Target, a DUF1415 domain-containing protein from Cyanobacteriota (possibly a single domain of it): MCDSSSEIIQRTIEYMTDFLEQPHPIFGGLPVCPFTRKARLSNQILYKVDHFDINSSLNLDSTLIQSIQEFHQNQHDEVLLVLHPDSQALTPEQTQEFINCLNPIISSWGLVAFGGHPDESFNIQGVYTRRLPYINLTIQAQCLLTQASETLLKTKYYQNWTPENLKNVGFPRSH

Starting design, a 77-residue minibinder: MRRPLSLDSPAGRRFLARLLRKYGKRFDERVEEELERAGFSPEDVVIAMMVFGVLAKSKRDVDLSPKVLSRFFVFFP

Here is the predicted structure of the unmutated complex.
Amino acid sequence: MCDSSSEIIQRTIEYMTDFLEQPHPIFGGLPVCPFTRKARLSNQILYKVDHFDINSSLNLDSTLIQSIQEFHQNQHDEVLLVLHPDSQALTPEQTQEFINCLNPIISSWGLVAFGGHPDESFNIQGVYTRRLPYINLTIQAQCLLTQASETLLKTKYYQNWTPENLKNVGFPRSH
Amino acid sequence: MRRPLSLDSPAGRRFLARLLRKYGKRFDERVEEELERAGFSPEDVVIAMMVFGVLAKSKRDVDLSPKVLSRFFVFFP
């Protein structure tokens, strides 16, 4: 089966609508991700298909870095979602390693990257929130992500998150 | 014809704009109660909390256009 870019994006949208946007008891009756539906329906997600790789894609002239720069400069969208069409191109561990190297590069632009993998192990009480059907990078403004986290702390969203779960999303001293 | 309000509609966004003007920078139980009485979903209440928080850190007047409100829609797995 050979997936076109439009098929890749459609399957990702189905994951959003069928899972991320659905209320879940583990998240206090809020959706798995409370912001996805509005971002999708408001056309605030920029989708890019890119065969990024560990060896070359962190170079400033790579298609990946150029896409991130255009996303940042144009400010038409709030989220850049990069989808790798080959789920065997990187392991979950290699994906996280790539993200760790990407983040110092893009942080000077006020951006942060999270990611996922079809075989991702991260979960909240057995609910796997980062198993998109494709290896992915989710890039967005760090200040908005921080505010979203602070907002969710005031709800029941994190009530079933372990200390390790919270550390994974940057809450060493959350209140 | 009576419908719960939603941030998907101009009426829901105008309602949020009114609450922002009425309560300023602080999201508390009064704001939450008004949103719930108007029929906003729990998802929309979280988004409204987000909007209040972002704008509380801003020195600018609230521009409640769809573009300004859309900047608070964060994709977070």

The site on the target includes a hydrophobic patch around Leu30 and Phe35, a helix bearing the basic Arg37 and Lys38, and a helical face running from Leu144 to Leu152. The binder meets it mainly with helix 3 and the C-terminal loop (residues 73–77) that follows helix 4. Every structure and every change in binding here comes from computation, not measurement. Each round modifies the baseline, the best design so far.

## Round 1

Making the swaps Phe76Ile and Pro77Ile in the binder's terminal loop is predicted to disfavor binding. Phe76 touches the target's Leu145, whereas Ile76 also reaches Phe35, Ala148 and Leu152. Ile77 trades the target's Phe114 for Cys33 and Arg130, with a backbone hydrogen bond to the arginine. These richer contacts do not explain the decline, and neither swap is kept.

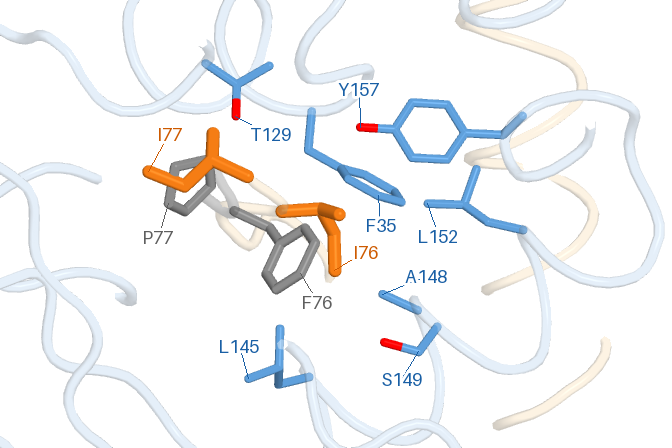
Phe76Ile and Pro77Ile near the target's Phe35, Leu145 and Leu152, with old side chains gray, new ones orange and target residues blue. Only one of the repeated predictions is pictured each time, with dashes for its possible hydrogen bonds; a bond that most other predictions lack is treated as absent in the text.

## Round 2

After Glu43Tyr, Val46Asp and Val54Ala in helix 3, predicted binding is sharply reduced. In the baseline, Glu43 rests on the target's Pro31, Val46 on Leu30 and Phe35, and Val54 on Gln147. The variant has no reliable docked position and is dropped. Burying a charged aspartate against hydrophobic residues is a plausible cause.

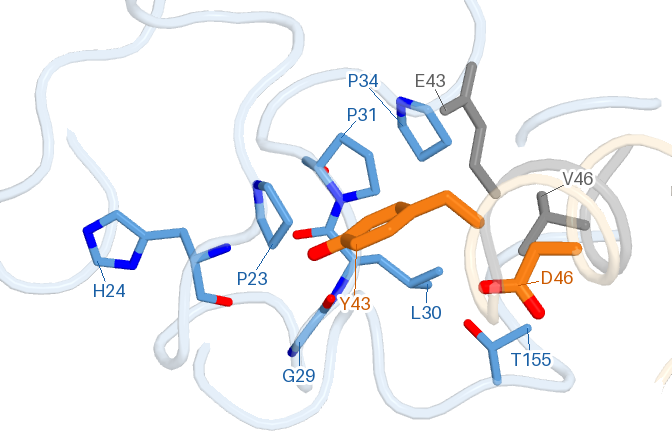
Glu43Tyr and Val46Asp, overlaid on the baseline's pose, near the target's Leu30, Pro31 and Pro34.

## Round 3

With Val46Trp and Pro77Gln, the modelled complex seems far more loosely bound. No placement is convincing, and the baseline stands. Tryptophan may be too large for valine's place against the target's Leu30 and Phe35, although the polar glutamine could also disturb proline's contact with target Phe114.

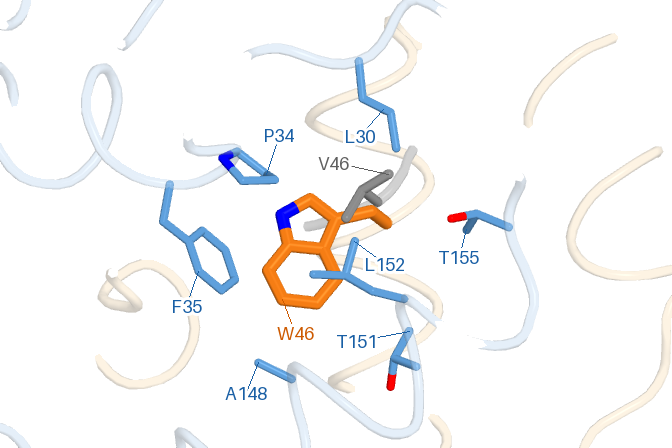
Val46Trp among the target's Leu30, Phe35 and Leu152.

## Round 4

The binder is changed by Arg71Lys and Phe76Trp, and predicted binding is impaired. Trp76 extends from the target's Leu145 to Phe35, Ser149, Leu152 and Val169. However, Lys71 in helix 4 touches target Asp77 in place of arginine's salt bridge to Glu78, and the binder's Asp8 loses its bridge to target Arg37. The lost charge pairs may outweigh the added packing. Both swaps are discarded.

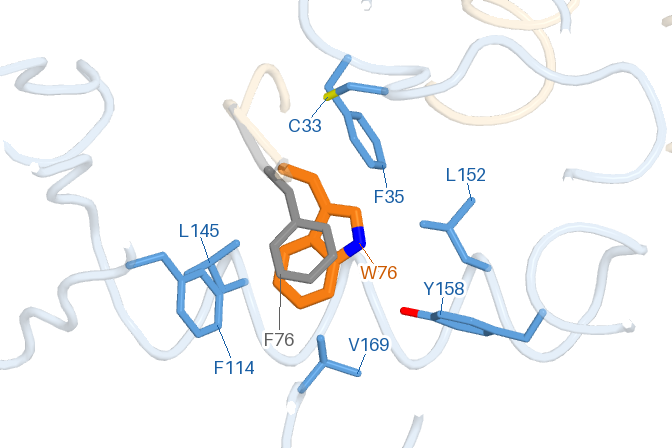
Phe76Trp beside the target's Phe35, Leu145, Leu152 and Val169.

## Round 5

Ser70Asn and Phe72Lys in helix 4 are flagged for a large predicted affinity loss. Ser70 only grazes the target, while Asn70 hydrogen-bonds to its Lys38 and Gln44. Phe72 has no stable target contact, while Lys72 lies on target Leu144, which the binder's Met50 no longer reaches. Phe72 may support the binder's own fold, but the contacts leave the cause open. The baseline is retained.

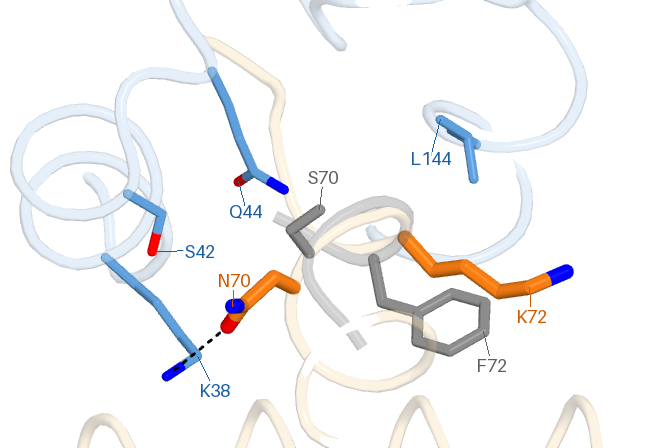
Ser70Asn and Phe72Lys with the target's Lys38, Ser42, Gln44 and Leu144.

## Round 6

In silico, the affinity of the Met50Glu, Lys57Leu and Arg71Asn variant falls far below the baseline's. It cannot be docked with confidence and is set aside. The swaps put a charge where Met50 packs against the target's Phe35, Leu144 and Ala148, and remove the side chains that form salt bridges with its Glu150 and Glu78. Any of these could contribute.

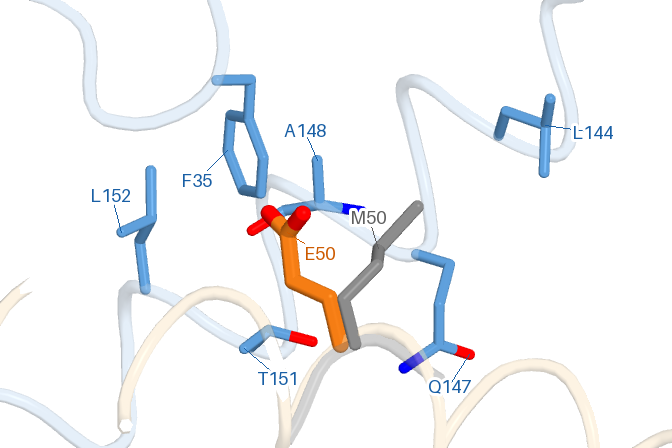
Met50Glu, overlaid on the baseline's pose, near the target's Phe35, Leu144 and Ala148.

## Round 7

Introducing Phe73Tyr and Phe76Ile into the terminal loop is predicted to favor binding. Tyr73 keeps phenylalanine's contacts with the target's Lys38, Ala39 and Ser42, adding a hydroxyl that may suit this partly polar surface. Ile76 leaves the target's Leu145 for Pro34, Phe35, Leu152 and Tyr157, a good chemical match for an aliphatic side chain. The gain comes even though the binder's Lys57 loses its polar contacts. Since Phe76Ile also appears in round 1, it cannot take the credit alone. Both swaps enter the baseline.

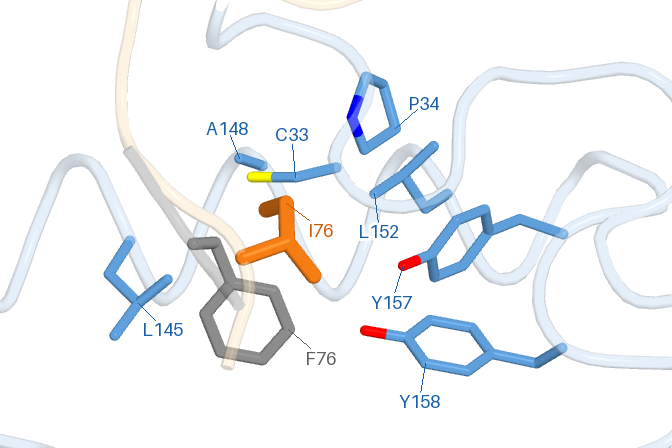
Phe76Ile among the target's Pro34, Leu145, Leu152 and Tyr157.

## Round 8

Computed binding after Met50Asn and Phe75Ser is reduced. Phe75 fills a pocket that includes the target's Met16, Cys33, Ile45, Val79 and Phe114, whereas Ser75 keeps only the backbone hydrogen bond to Gln140. Asn50 stays against the target's Phe35 and hydrogen-bonds to Ala148 and Thr151, but this probably cannot offset the emptied pocket. Neither swap is adopted.

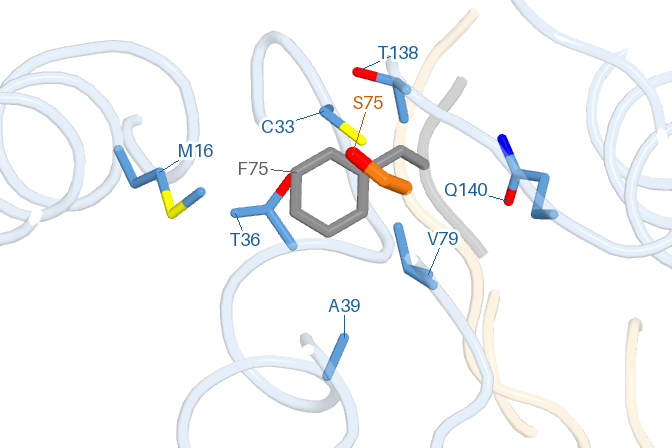
Phe75Ser with the target's Met16, Cys33, Val79 and Gln140.

## Round 9

With Met50Trp, Tyr73Arg and Val74Asn, the predicted complex seems much looser. It has no dependable arrangement, and the baseline holds. Tryptophan may crowd methionine's place by the target's Phe35 and Ala148, arginine brings positive charge toward its Lys38, and asparagine removes valine's hydrophobic match to its Leu144 and Leu145.

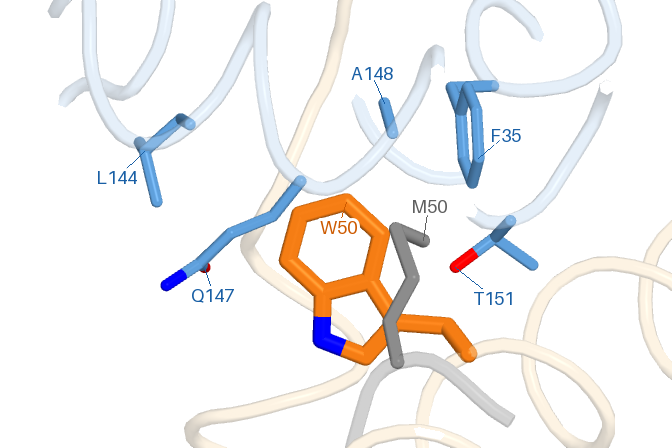
Met50Trp near the target's Phe35, Gln147, Ala148 and Thr151.

## Round 10

The binder receives Pro42Thr and Tyr73Asn, and a large predicted impairment follows. Thr42 keeps proline's contact with the target's Leu30, while Asn73 keeps tyrosine's with Lys38 and Ala39 but loses Ser42. These modest changes hardly explain the result, though losing the ring's broad surface or proline's rigidity in helix 3 may matter. The pair is rejected.

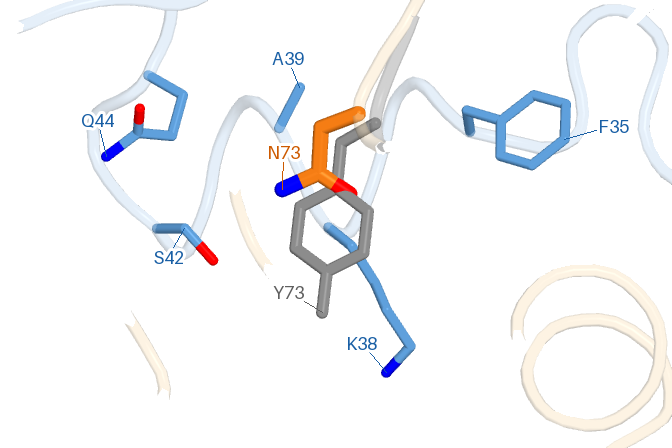
Tyr73Asn beside the target's Lys38, Ala39 and Ser42.

## Round 11

Val74Tyr and Pro77Asp signal a predicted loss of affinity. Tyr74 retains valine's contacts with the target's Gln140 and Leu144 but not Leu145. Asp77 gains a salt bridge to the target's Arg130 while giving up proline's contacts with Leu145 and Val169. Between them, the binder's Phe75 slips away from target Cys33 and Phe114. The new charge pair apparently does not repay the lost packing, and the baseline stays.

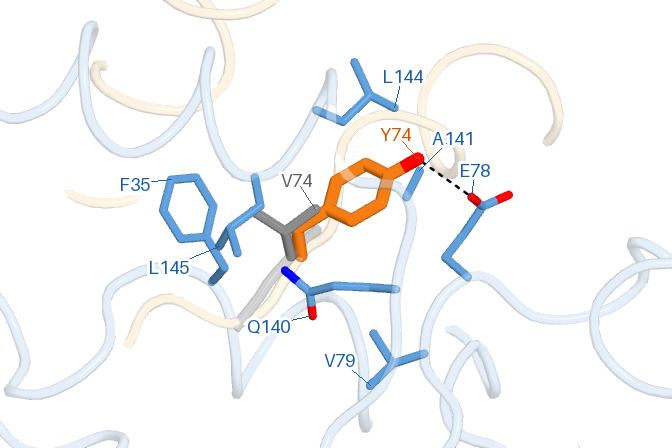
Val74Tyr near the target's Gln140, Leu144 and Leu145.

## Round 12

In silico, the variant with Ser9Asp, Leu55Ala and Pro77Ile improves on the baseline's affinity. Positions 9 and 55 make no lasting target contact before or after. Ile77 keeps the target's Phe114, exchanges Leu145 and Val169 for Cys33, Thr129 and Arg130, and forms a backbone hydrogen bond to Arg130. Unlike proline, isoleucine has a backbone NH available, and it remains hydrophobic. The same isoleucines at 76 and 77 fare worse in round 1, so their value probably depends on Tyr73 or on indirect effects from positions 9 and 55. All three swaps are carried forward.

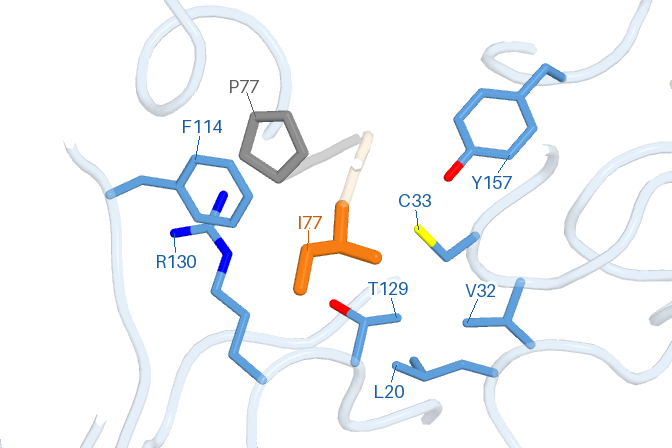
Pro77Ile with the target's Cys33, Phe114, Thr129 and Arg130.

## Round 13

Placing Glu43Val, Met50Phe and Tyr73Glu in the binding region is predicted to disfavor binding strongly. Val43 trades the target's Phe35 for Pro34, and Phe50 adds Leu144 to methionine's contacts. Glu73 forms a salt bridge with target Lys38, but the binder's Asp8 and Asp44 lose theirs to that lysine. The new bridge may simply displace the existing ones, and it brings negative charge near target Glu78. The variant is dropped.

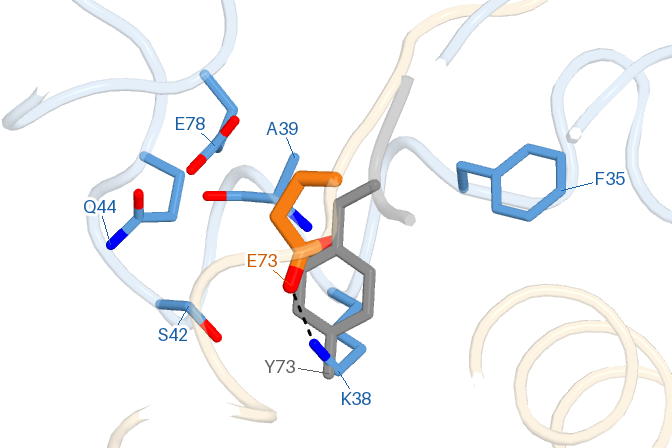
Tyr73Glu near the target's Lys38, Ala39, Gln44 and Glu78.

## Round 14

Following Ser70Arg, Tyr73Ile and Ile76Leu, modelled binding is greatly reduced. Arg70 loses serine's contact with the target's Gln44, which Ile73 now touches. Leu76 gains the target's Phe35 and Leu145 but loses both packing and a backbone hydrogen bond with Tyr157. The binder's Pro42 and Glu43 also lose their contacts, suggesting that helix 3 shifts. None of the swaps is kept.

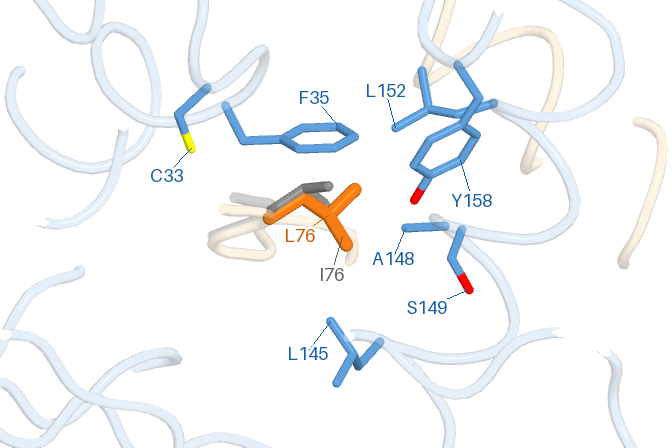
Ile76Leu among the target's Phe35, Leu145, Ala148 and Leu152.

## Round 15

With Tyr73Leu and Ile76Val, the computed complex seems far less tightly bound. Leu73 still touches the target's Lys38 and Ala39 and adds Gln44. The shorter Val76 holds the target's Leu152 and gains Phe35, but loses Ala148, Ser149 and Tyr157. Hydrophobicity alone appears insufficient at one or both positions, and the baseline is unchanged.

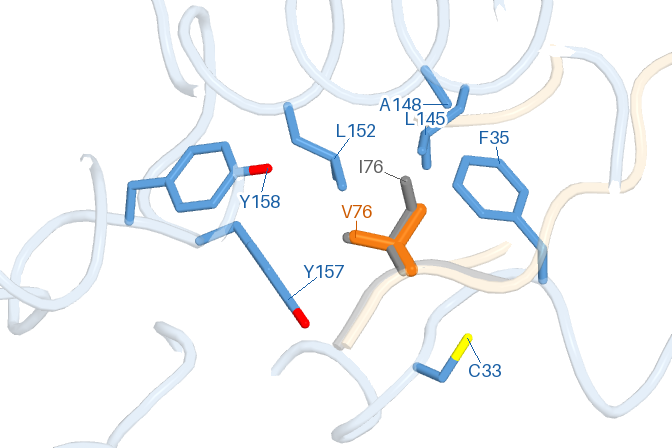
Ile76Val with the target's Phe35, Ala148, Leu152 and Tyr157.

## Round 16

The binder is altered by Val54Gln, Tyr73Ala and Val74Ala, and predicted binding is severely impaired. Position 54 only brushes the target's Gln147 either way. Ala73 no longer reaches the target's Lys38, and Ala74 trades Gln140 for Phe35. The binder's Arg71 also loses its salt bridge. Trimming adjacent side chains probably leaves the loop poorly supported, and the variant is discarded.

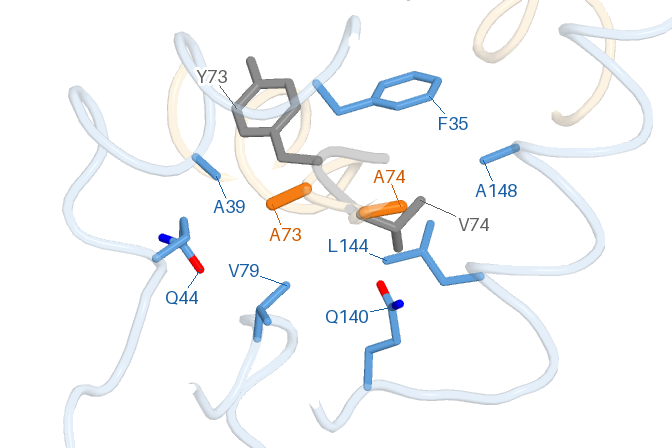
Tyr73Ala and Val74Ala near the target's Phe35, Ala39, Gln140 and Leu144.

## Round 17

Asp8Val and Arg71Met are flagged for a large computed affinity loss. Asp8, in a loop near the binder's N-terminus, forms salt bridges with the target's Arg37 and Lys38, whereas Val8 just skims Lys38. Met71 keeps arginine's packing on the target's Leu144 but cannot pair with Glu78. Removing these complementary charges is the likely cause, and neither swap is retained.

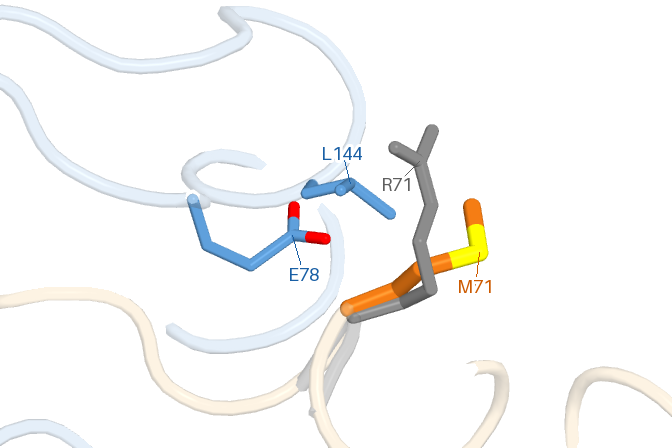
Arg71Met beside the target's Glu78 and Leu144.

## Round 18

In silico, the Glu43Ser and Val46Lys variant declines steeply in affinity relative to the baseline. No trustworthy complex emerges, so it is set aside. Serine has little of the reach that lets Glu43 rest on the target's Pro31 and Phe35, and lysine puts a charge where Val46 meets its Leu30, Phe35 and Leu152.

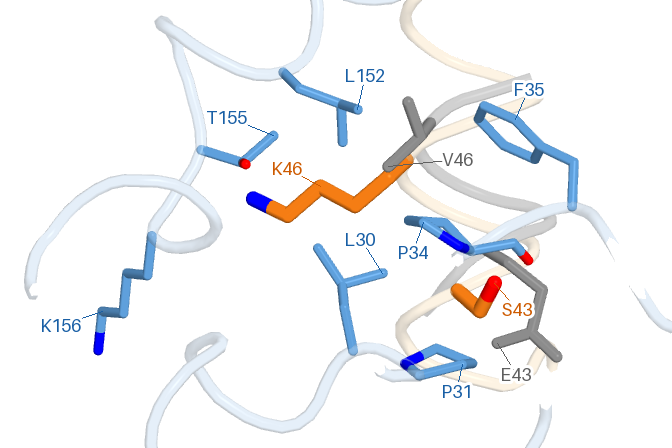
Glu43Ser and Val46Lys, overlaid on the baseline's pose, near the target's Leu30, Pro31, Phe35 and Leu152.

## Final design and the target's preferences

The best design comes from round 12 and carries Ser9Asp, Leu55Ala, Phe73Tyr, Phe76Ile and Pro77Ile. Its interface is modelled with confidence, and its predicted binding is far better than that of the starting design.

Final sequence: MRRPLSLDDPAGRRFLARLLRKYGKRFDERVEEELERAGFSPEDVVIAMMVFGVAAKSKRDVDLSPKVLSRFYVFII

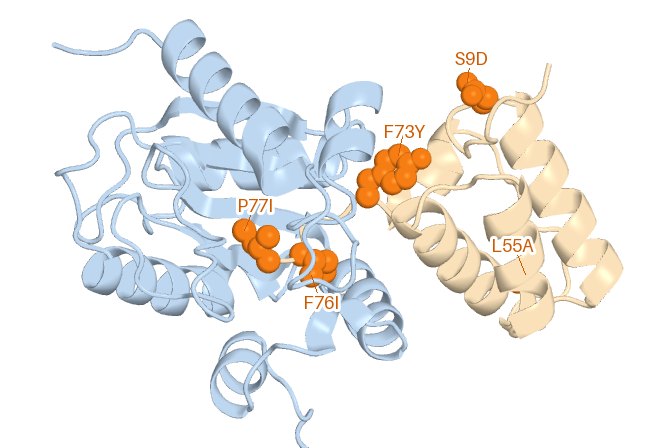
The final complex, with the target pale blue, the binder pale orange and the side chains that differ from the start as orange spheres.

Every round combines swaps, so preferences at single positions are inferred. In the binder's helix 3, the predictions favor moderately sized hydrophobic side chains, with Val46, Ile47 and Met50 covering the target's Phe35 and its neighbors. Every variant with a charged or bulky replacement at 46 or 50 fares far worse.

In the terminal loop, they favor Tyr73 against the target's Lys38 and Ala39, a compact Val74 on its Leu144, and the large ring of Phe75 in the pocket by its Met16 and Val79. Given Tyr73 and the other retained swaps, isoleucine suits both 76 and 77, combining packing with backbone hydrogen bonds to the target's Tyr157 and Arg130. Shrinking these loop residues, or giving up the aromatic ring at 73, is best avoided.

Around this core, the predictions favor keeping the binder's Asp8 and Asp44 opposite the target's basic Arg37–Lys38 patch, and Arg71 opposite its Glu78. They disfavor adding polar contacts at the expense of these salt bridges or of established hydrophobic packing.